User: The target is a bacterial isochorismatase-like domain-containing protein: MLNTLAEKVRPEHCAVLLVDVQNDFCADGGAIHREGRDLSLVQAMIPRLERFLGAARAAGVKCVWIKNVYNTGPNWYLSEVWLEQARRRRKGAYVQYPVCEPGEWNGDFFQIRPRADEAVVTKHRYGAFESTDLDLVLRSQGIRTVIMTGIATNVCVETTARQAFLRDYYVVFTSDCTATFTQVEHDTTLNNIDQFFGQVASAEDVLACWPACGSIPAARLRMAP

The starting minibinder is: MKKDLSVAQRILIILDKIDAEFRGNFEDDYVDFLGYIRFIVKAVVRASDTSSPDELRKLFISLFSEHFDLDDPKIAELGSQLADLVVKALE

Predicted structure:
């Protein structure tokens, strides 16, 4: 039994999940921006996640990236149920204009991106475990704890956290390396998660549990001339 | 720096100063670089209440050398500049 935050986030058995850090959800001109939603909280979060990512890598913590693919040339993934919801609520997204196309800017990573040695799991629904290899990837690496980061706090991140809990993972949900589009939606998810599905912690609380520099120095600096 | 700041607050202040000074010096490895620097800064901040500025500078350089090749003159100069910035910020 892992009784403390420090035990839960020990580098040998935890993974950072980076959920949906893609242009459609984060960038001006992406799908969320075109829906008229405010990106200020998301864009303010990204620098915090950048620092957290660097520190997790330096501590030897595995980072697993979750990437949506929704619209494809022939439609392989969007059910009539998805399209009914999108027509009613998403102001043209998925129907009049594509979201998270494979190989396109809208589906590409925003500002931070995986290294070659970091797994990328593609999903087609809100929850990252839904019809994906995520559980296999995590269990094959001996992961007992998932550290939740990314977008959107109350949608894909929360759904994924609840799925992880139901699969008997310890869940550490970062309060400040997750973001959604309003503070009230964000705070509501944090309360639900902390009460029923895991443990809310700040990025700093997690970082405080990690040892000084990892045992394998990997960085090769590419400095400007 | 105020002595009533937590270790975490001191680290954040120092990382903000490093970011302002050095982010422009990197093409593509800055995220990973800053990740290693954070742990070095943490060790130096923890030692700062019991160590002299010279001891803190030596500690920084020692830890920096575990991850970065000081035989490269650009890397050695970077390490020296970082050590000076960190020690000065803790005064």
């Amino acid at each position: 039994m892992l009784n403390t935050l420090a035990e839960k986030v020990r580098p040998e058995h935890c993974a950072v999940l980076l959920v949906d850090v893609q242009n459609d959800f984060c960038a001006d001109g992406g799908a969320i921006h075109r829906e008229g939603r405010d990106l200020s909280l998301v864009q303010a979060m990204i620098p915090r996640l950048e620092r957290f990512l660097g520190a997790a890598r330096a501590a030897g913590v595995k980072c697993v990236w979750i990437k949506n693919v929704y619209n494809t040339g022939p439609n392989w993934y969007l059910s009539e149920v998805w399209l009914e919801q999108a027509r009613r609520r998403r102001k043209g997204a998925y129907v009049q204009y594509p979201v998270c196309e494979p190989g396109e800017w809208n589906g590409d990573f925003f500002q931070i991106r995986p290294r070659a040695d970091e797994a990328v799991v593609t999903k087609h629904r809100y929850g990252a475990f839904e019809s994906t290899d995520l559980d296999l990837v995590l269990r094959s690496q001996g992961i007992r704890t998932v550290i939740m980061t990314g977008i959107a706090t109350n949608v894909c991140v929360e759904t994924t956290a609840r799925q992880a809990f139901l699969r008997d993972y310890y869940v550490v949900f970062t309060s400040d390396c997750t973001a959604t589009f309003t503070q009230v939606e964000h705070d509501t998810t944090l309360n639900n998660i902390d009460q029923f599905f895991g443990q809310v912690a700040s990025a700093e609380d997690v970082l405080a549990c990690w040892p000084a520099c990892g045992s394998i120095p990997a960085a090769r600096l590419r400095m400007a001339p | 720096m105020k002595k009533d700041l937590s270790v975490a607050q001191r680290i954040l202040i120092i990382l903000d100063k490093i970011d302002a000074e050095f982010r422009g010096n990197f093409e593509d490895d800055y995220v990973d670089f800053l990740g290693y620097i954070r742990f070095i800064v943490k060790a130096v901040v923890r030692a700062s209440d019991t160590s002299s500025p010279d001891e803190l500078r030596k500690l920084f350089i020692s830890l920096f050398s575990e991850h970065f090749d000081l035989d490269d003159p650009k890397i050695a100069e970077l390490g020296s500049q970082l050590a000076d910035l960190v020690v000065k910020a803790l005064e």

Where do they meet?

Reply: The binder lies against target helices around Glu50 to Ala59 and Glu204 to Ala208, and along the target's tail from Trp210 to Pro225. Every structure and binding outcome here comes from computation, with nothing measured. Each trial mutates the template, the best design so far. Mutated residues are the binder's, and the partners they contact are the target's.

User: What does His67 to Asp do? The histidine, in helix 3, rests against Cys213 and Pro217.

Reply: It is expected to reduce affinity sharply, and no reliable complex emerges. A short, charged side chain probably suits this nonpolar patch poorly.

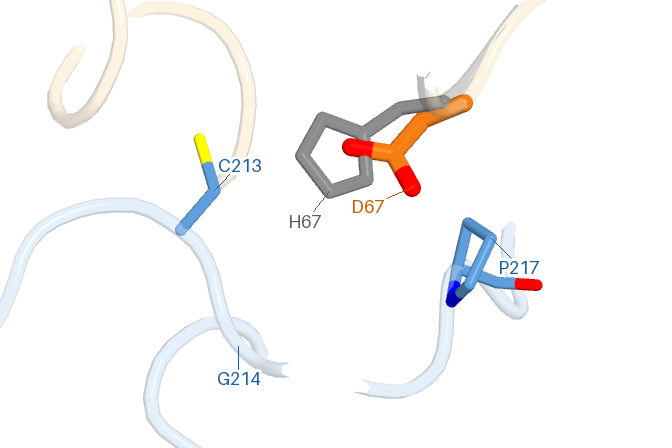
His67 to Asp, overlaid on the template's pose near Cys213 and Pro217, with the old side chain gray, the new orange and target residues blue. The close-ups each come from a single predicted structure, whose polar contacts are dashed; only those that persist from model to model count as bonds in the text.

User: What about Phe26 to Val, Leu34 to Val and Tyr36 to Leu? Loop residue Phe26 contacts Leu221 and Met223, while in helix 2 Leu34 grazes Arg51 and Tyr36 meets Ala58 and Pro217.

Reply: Predicted affinity falls steeply, leaving the pose uncertain. Losing the aromatic rings may matter, but the mutations cannot be judged separately.

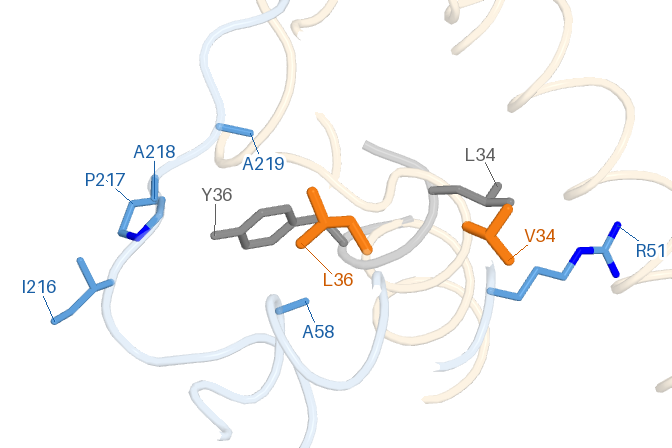
Tyr36 to Leu and Leu34 to Val, overlaid on the template's pose near Arg51, Ala58 and Pro217.

User: And Leu15 to Thr, Val31 to Ser and Lys42 to Ile? Leu15, in helix 1, brushes Arg51. In helix 2, Val31 sits against Glu50 and Leu53, and Lys42 skims Leu207, Ala208 and Trp210.

Reply: Together they are expected to reduce affinity greatly, with no dependable pose. Serine may give up useful nonpolar contact, though any of the three could be responsible.

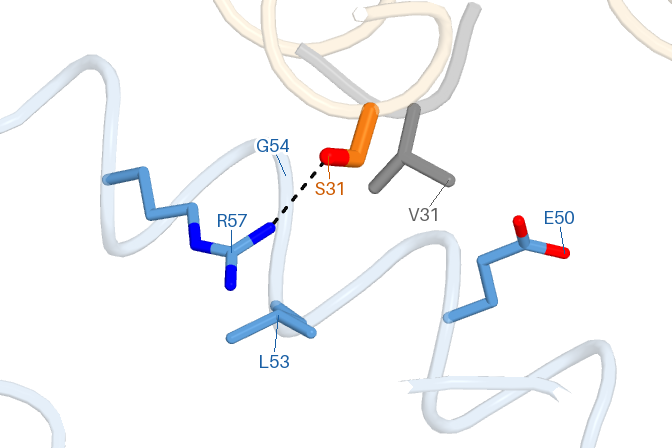
Val31 to Ser, with Glu50, Leu53 and Arg57.

User: How does Tyr36 to Val fare alone, at its spot against Ala58 and Pro217?

Reply: A large loss of affinity is predicted, and the binder finds no convincing placement. Valine presumably cannot cover what the ring does, which also fits the leucine variant.

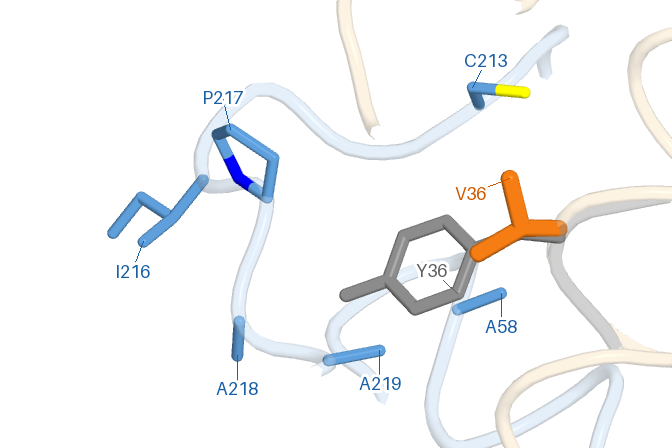
Tyr36 to Val, overlaid on the template's pose near Ala58 and Pro217.

User: Take Ala8 to Val, Asp28 to Ala and Leu34 to Phe. Ala8, in helix 1, touches Glu204, loop residue Asp28 forms a salt bridge with Arg222, and Leu34 grazes Arg51.

Reply: This set is expected to reduce affinity severely. Without a trustworthy pose, crowding by the larger side chains and loss of the charge both remain possible causes.

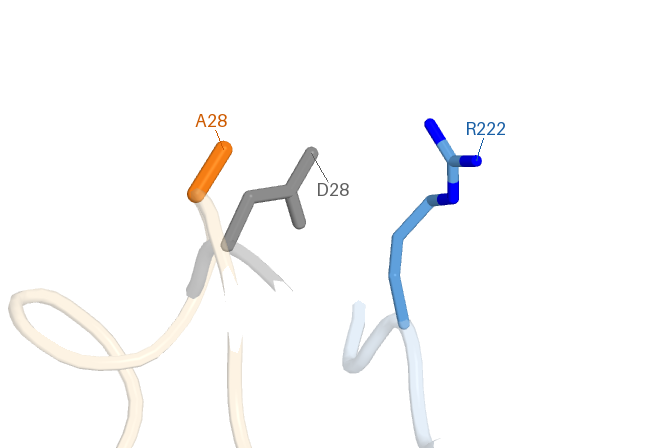
Asp28 to Ala, overlaid on the template's pose beside Arg222.

User: What of Phe39 to Met? This helix 2 ring nestles among Ala55, Ala58, Ala59, Trp210, Pro211 and Ala212.

Reply: Modelled affinity drops heavily, and the pose is unresolved. Methionine is also hydrophobic, so the pocket probably prefers a flat, rigid ring.

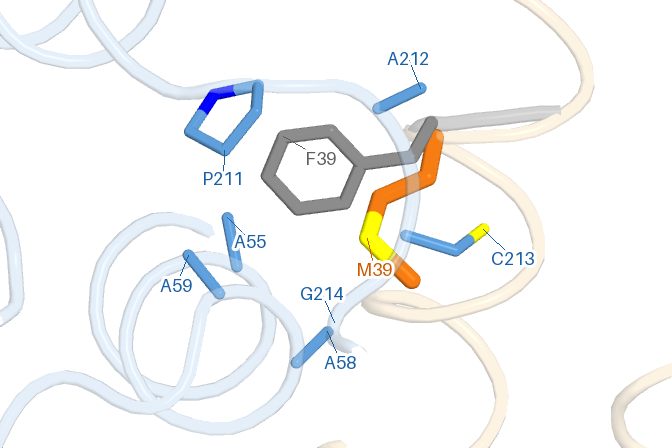
Phe39 to Met, overlaid on the template's pose near Ala55, Ala58, Ala59 and Pro211.

User: And Arg38 to Tyr? The arginine, in helix 2, forms a salt bridge with Glu204 and leans on Leu207.

Reply: It is expected to enhance affinity greatly, and becomes the template. Tyr38 keeps the Leu207 contact, while the Glu204 bridge disappears, as does the one from binder Asp28 to Arg222. A ring may cover the leucine better than a charged chain does.

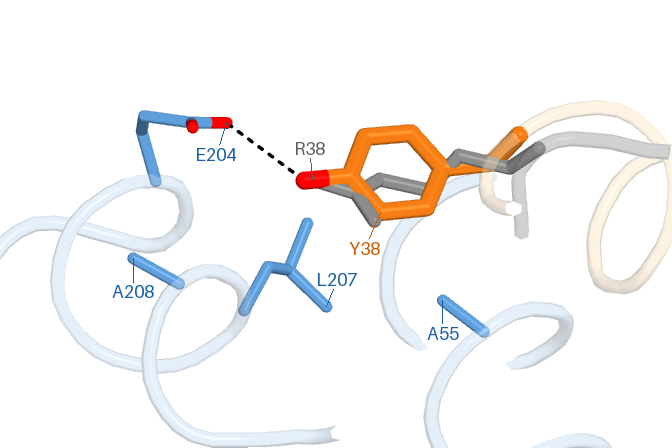
Arg38 to Tyr, with Glu204 and Leu207.

User: What about Asn25 to Tyr, Tyr38 to Gln and His67 to Tyr? Asn25, in helix 1, makes a backbone hydrogen bond with Ala224, Tyr38 covers Leu207, and His67 now just brushes Gly214 and Ile216.

Reply: Expect a much reduced affinity. Tyr25 keeps the backbone bond, Gln38 leaves Leu207 for Arg51, and Tyr67 contacts Cys213, Gly214 and Ala218. Binder Asp19 loses its bridge to Arg51 and nears the like-charged Glu50. Removing the ring at 38 is a plausible cause, but is not isolated.

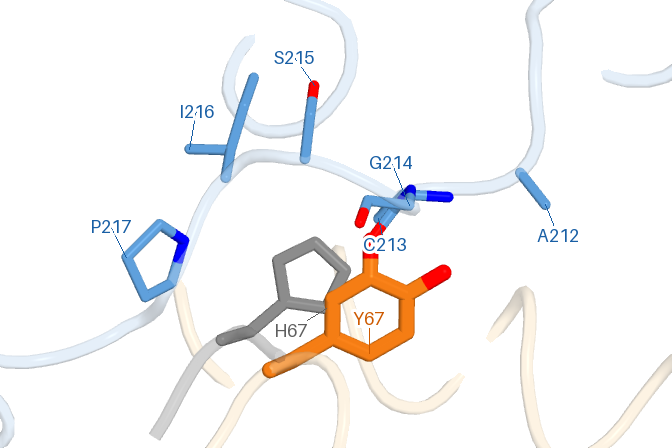
His67 to Tyr, with Cys213, Gly214 and Ile216.

User: Consider Asn25 to Gln, Lys42 to Arg and Lys74 to Arg. Asn25 bonds to Ala224, Lys42 skims Leu207, Ala208 and Trp210, and Lys74, in helix 4, hardly reaches Met223.

Reply: These are expected to enhance affinity, and all enter the template. Gln25 retains the backbone bond. Arg42 hydrogen-bonds to the backbone of Leu207 and Trp210, and Arg74 to that of Ala224 while lying against Met223. Arginine's reach and multiple donors may help, though the credit belongs to the set.

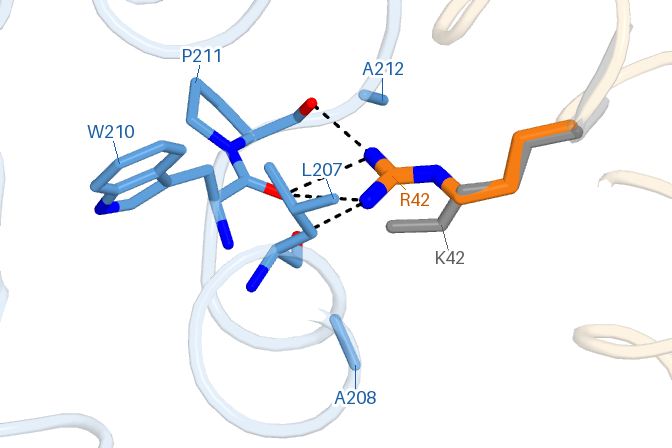
Lys42 to Arg, with Leu207, Ala208 and Trp210.

User: What does Asp28 to Glu do, given that the aspartate has no stable partner in this template?

Reply: Predicted affinity is essentially unchanged, so the template stays. Glu28 only grazes Arg222, apparently too lightly to matter.

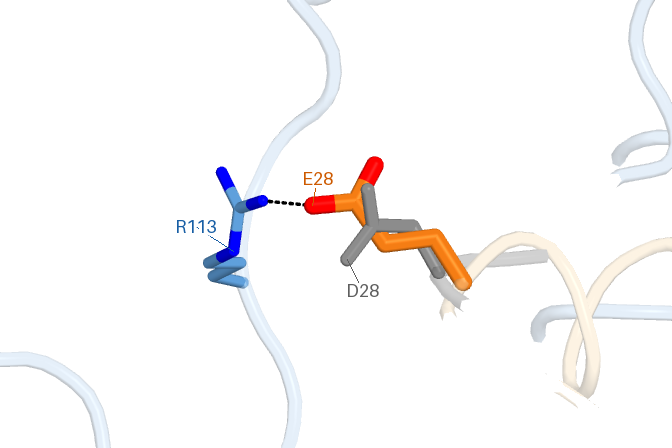
Asp28 to Glu, with Arg113.

User: And Asp32 to Gln? From helix 2, the aspartate forms salt bridges with Arg57 and Arg115.

Reply: Little change in affinity is expected, and it is not kept. Gln32 trades the bridges for contact with Ala219, while binder Leu15, Leu34 and Tyr38 gain contacts with Arg51, Glu50 and Ala55, respectively. Either the bridges add little or these gains offset them.

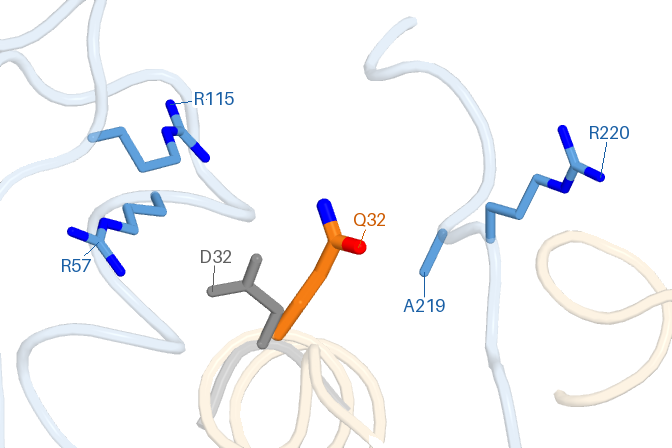
Asp32 to Gln, with Arg57, Arg115 and Ala219.

User: How about Ala8 to Gly, Asp32 to Glu and Ser80 to Glu? Ala8 touches Glu204, Asp32 pairs with those arginines, and Ser80, in helix 4, has no lasting target contact.

Reply: Modelled affinity holds about level, as the template stays put. Glu32 preserves the bridges, Gly8 brushes Glu204 and Glu80 finds no steady partner, so the interface seems little altered.

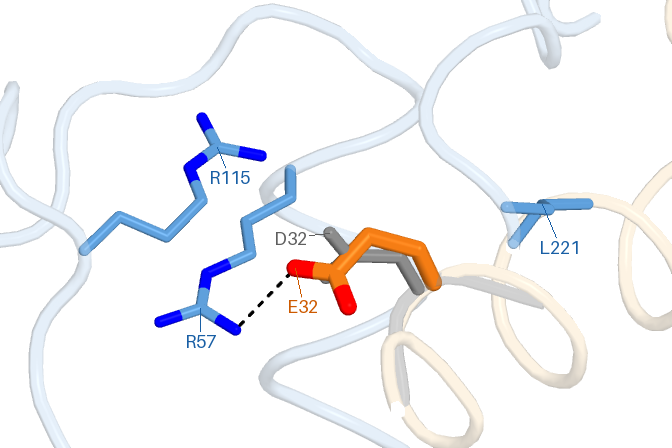
Asp32 to Glu, with Arg57 and Arg115.

User: What about Phe33 to His, Arg42 to Lys and Arg74 to Ala? Phe33, in helix 2, rests on Leu221, Arg42 bonds to Leu207 and Trp210, and Arg74 engages Met223 and Ala224.

Reply: The combination is expected to reduce affinity substantially. His33 still meets Leu221 and bonds to the Arg222 backbone, and Lys42 keeps the hydrogen bonds. Ala74 loses hold of the tail, and binder Phe39 loses Ala59. The shortening at 74 or the polarity at 33 may be responsible.

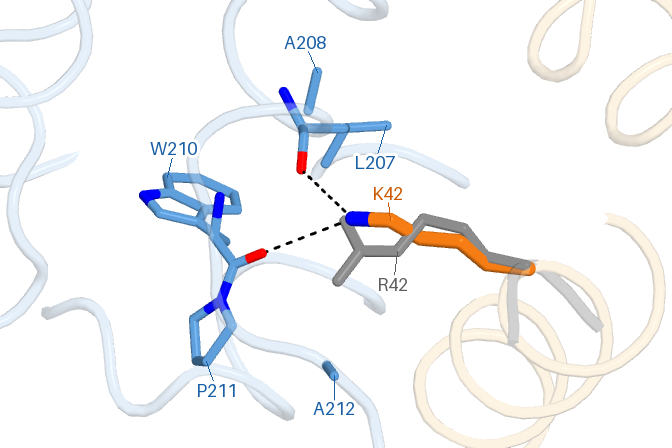
Arg42 to Lys, with Leu207 and Trp210.

User: And Asp29 to Gly? This loop residue lightly touches Arg220, Leu221 and Arg222.

Reply: Enhanced affinity is expected, and Gly29 joins the template. It only skims Ile216, Arg220 and Leu221, but binder Asp28 regains its salt bridge with Arg222 and adds a backbone hydrogen bond there. Glycine's flexibility probably lets the loop settle against the tail.

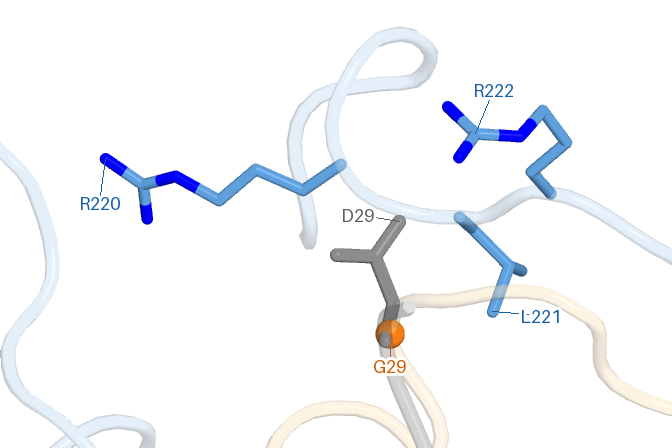
Asp29 to Gly, with Arg220, Leu221 and Arg222.

User: What does Leu15 to Glu do, where the leucine grazes Arg51?

Reply: It is expected to reduce affinity by a wide margin. Glu15 lies against Arg51 without a salt bridge, and binder Gly29 gains a backbone bond to Arg220. These contacts do not explain the loss. Leucine may support the binder's own fold, which would also fit the threonine variant.

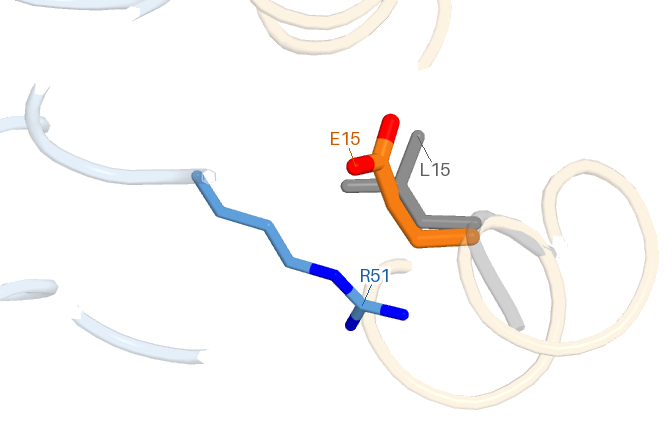
Leu15 to Glu, with Arg51.

User: And Glu27 to Leu? In the loop, the glutamate holds Arg222 by a salt bridge, packing and a backbone hydrogen bond.

Reply: No real shift in affinity is predicted, so Glu27 stays. Leu27 keeps the backbone bond and lies along Arg222, Met223 and Ala224, perhaps compensating for its lost salt bridge and that of binder Asp28.

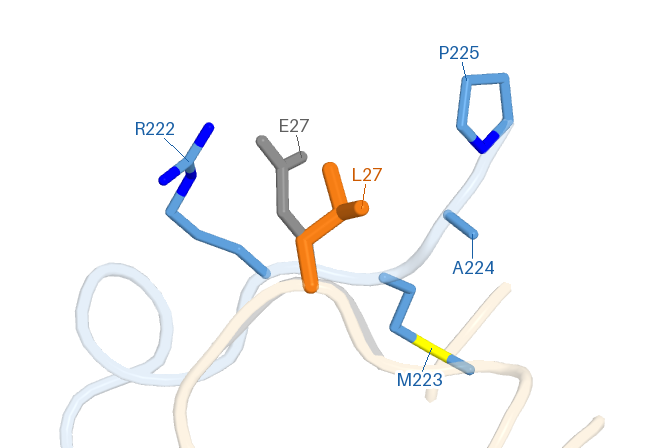
Glu27 to Leu, with Arg222, Met223 and Ala224.

User: Which design comes out best?

Reply: The one carrying Gln25, Gly29, Tyr38, Arg42 and Arg74, which has a confidently modelled interface and is expected to bind far more tightly than the start: MKKDLSVAQRILIILDKIDAEFRGQFEDGYVDFLGYIYFIVRAVVRASDTSSPDELRKLFISLFSEHFDLDDPRIAELGSQLADLVVKALE

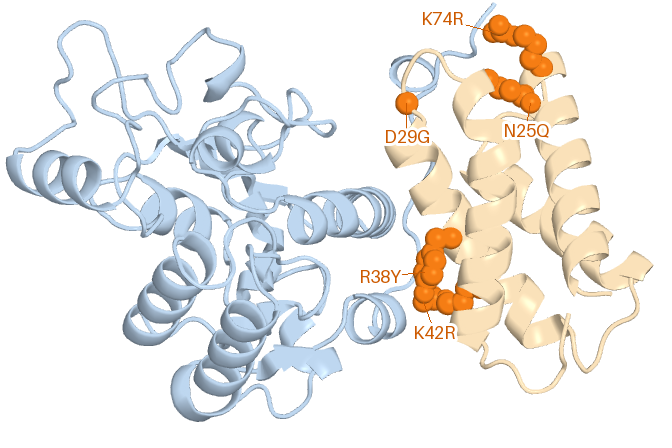
The final complex, with the target pale blue, the binder pale orange and the changed side chains as orange spheres.

User: What does this target want from a binder?

Reply: The predictions favor aromatic rings on helix 2: Phe39 in the pocket by target Ala55 and Trp210, Tyr36 between target Ala58 and the tail, and Tyr38 on target Leu207. They favor glycine at 29, where the binder's loop hydrogen-bonds along the tail's backbone. Arginines at 42 and 74, and Phe26 and Phe33 against target Leu221, also look useful, though they are only tested in combinations.

Charge seems negotiable at binder positions 27 and 32. The predictions argue against replacing the rings at 36 or 39 with valine or methionine, respectively, and against acidic residues at 15 or 67.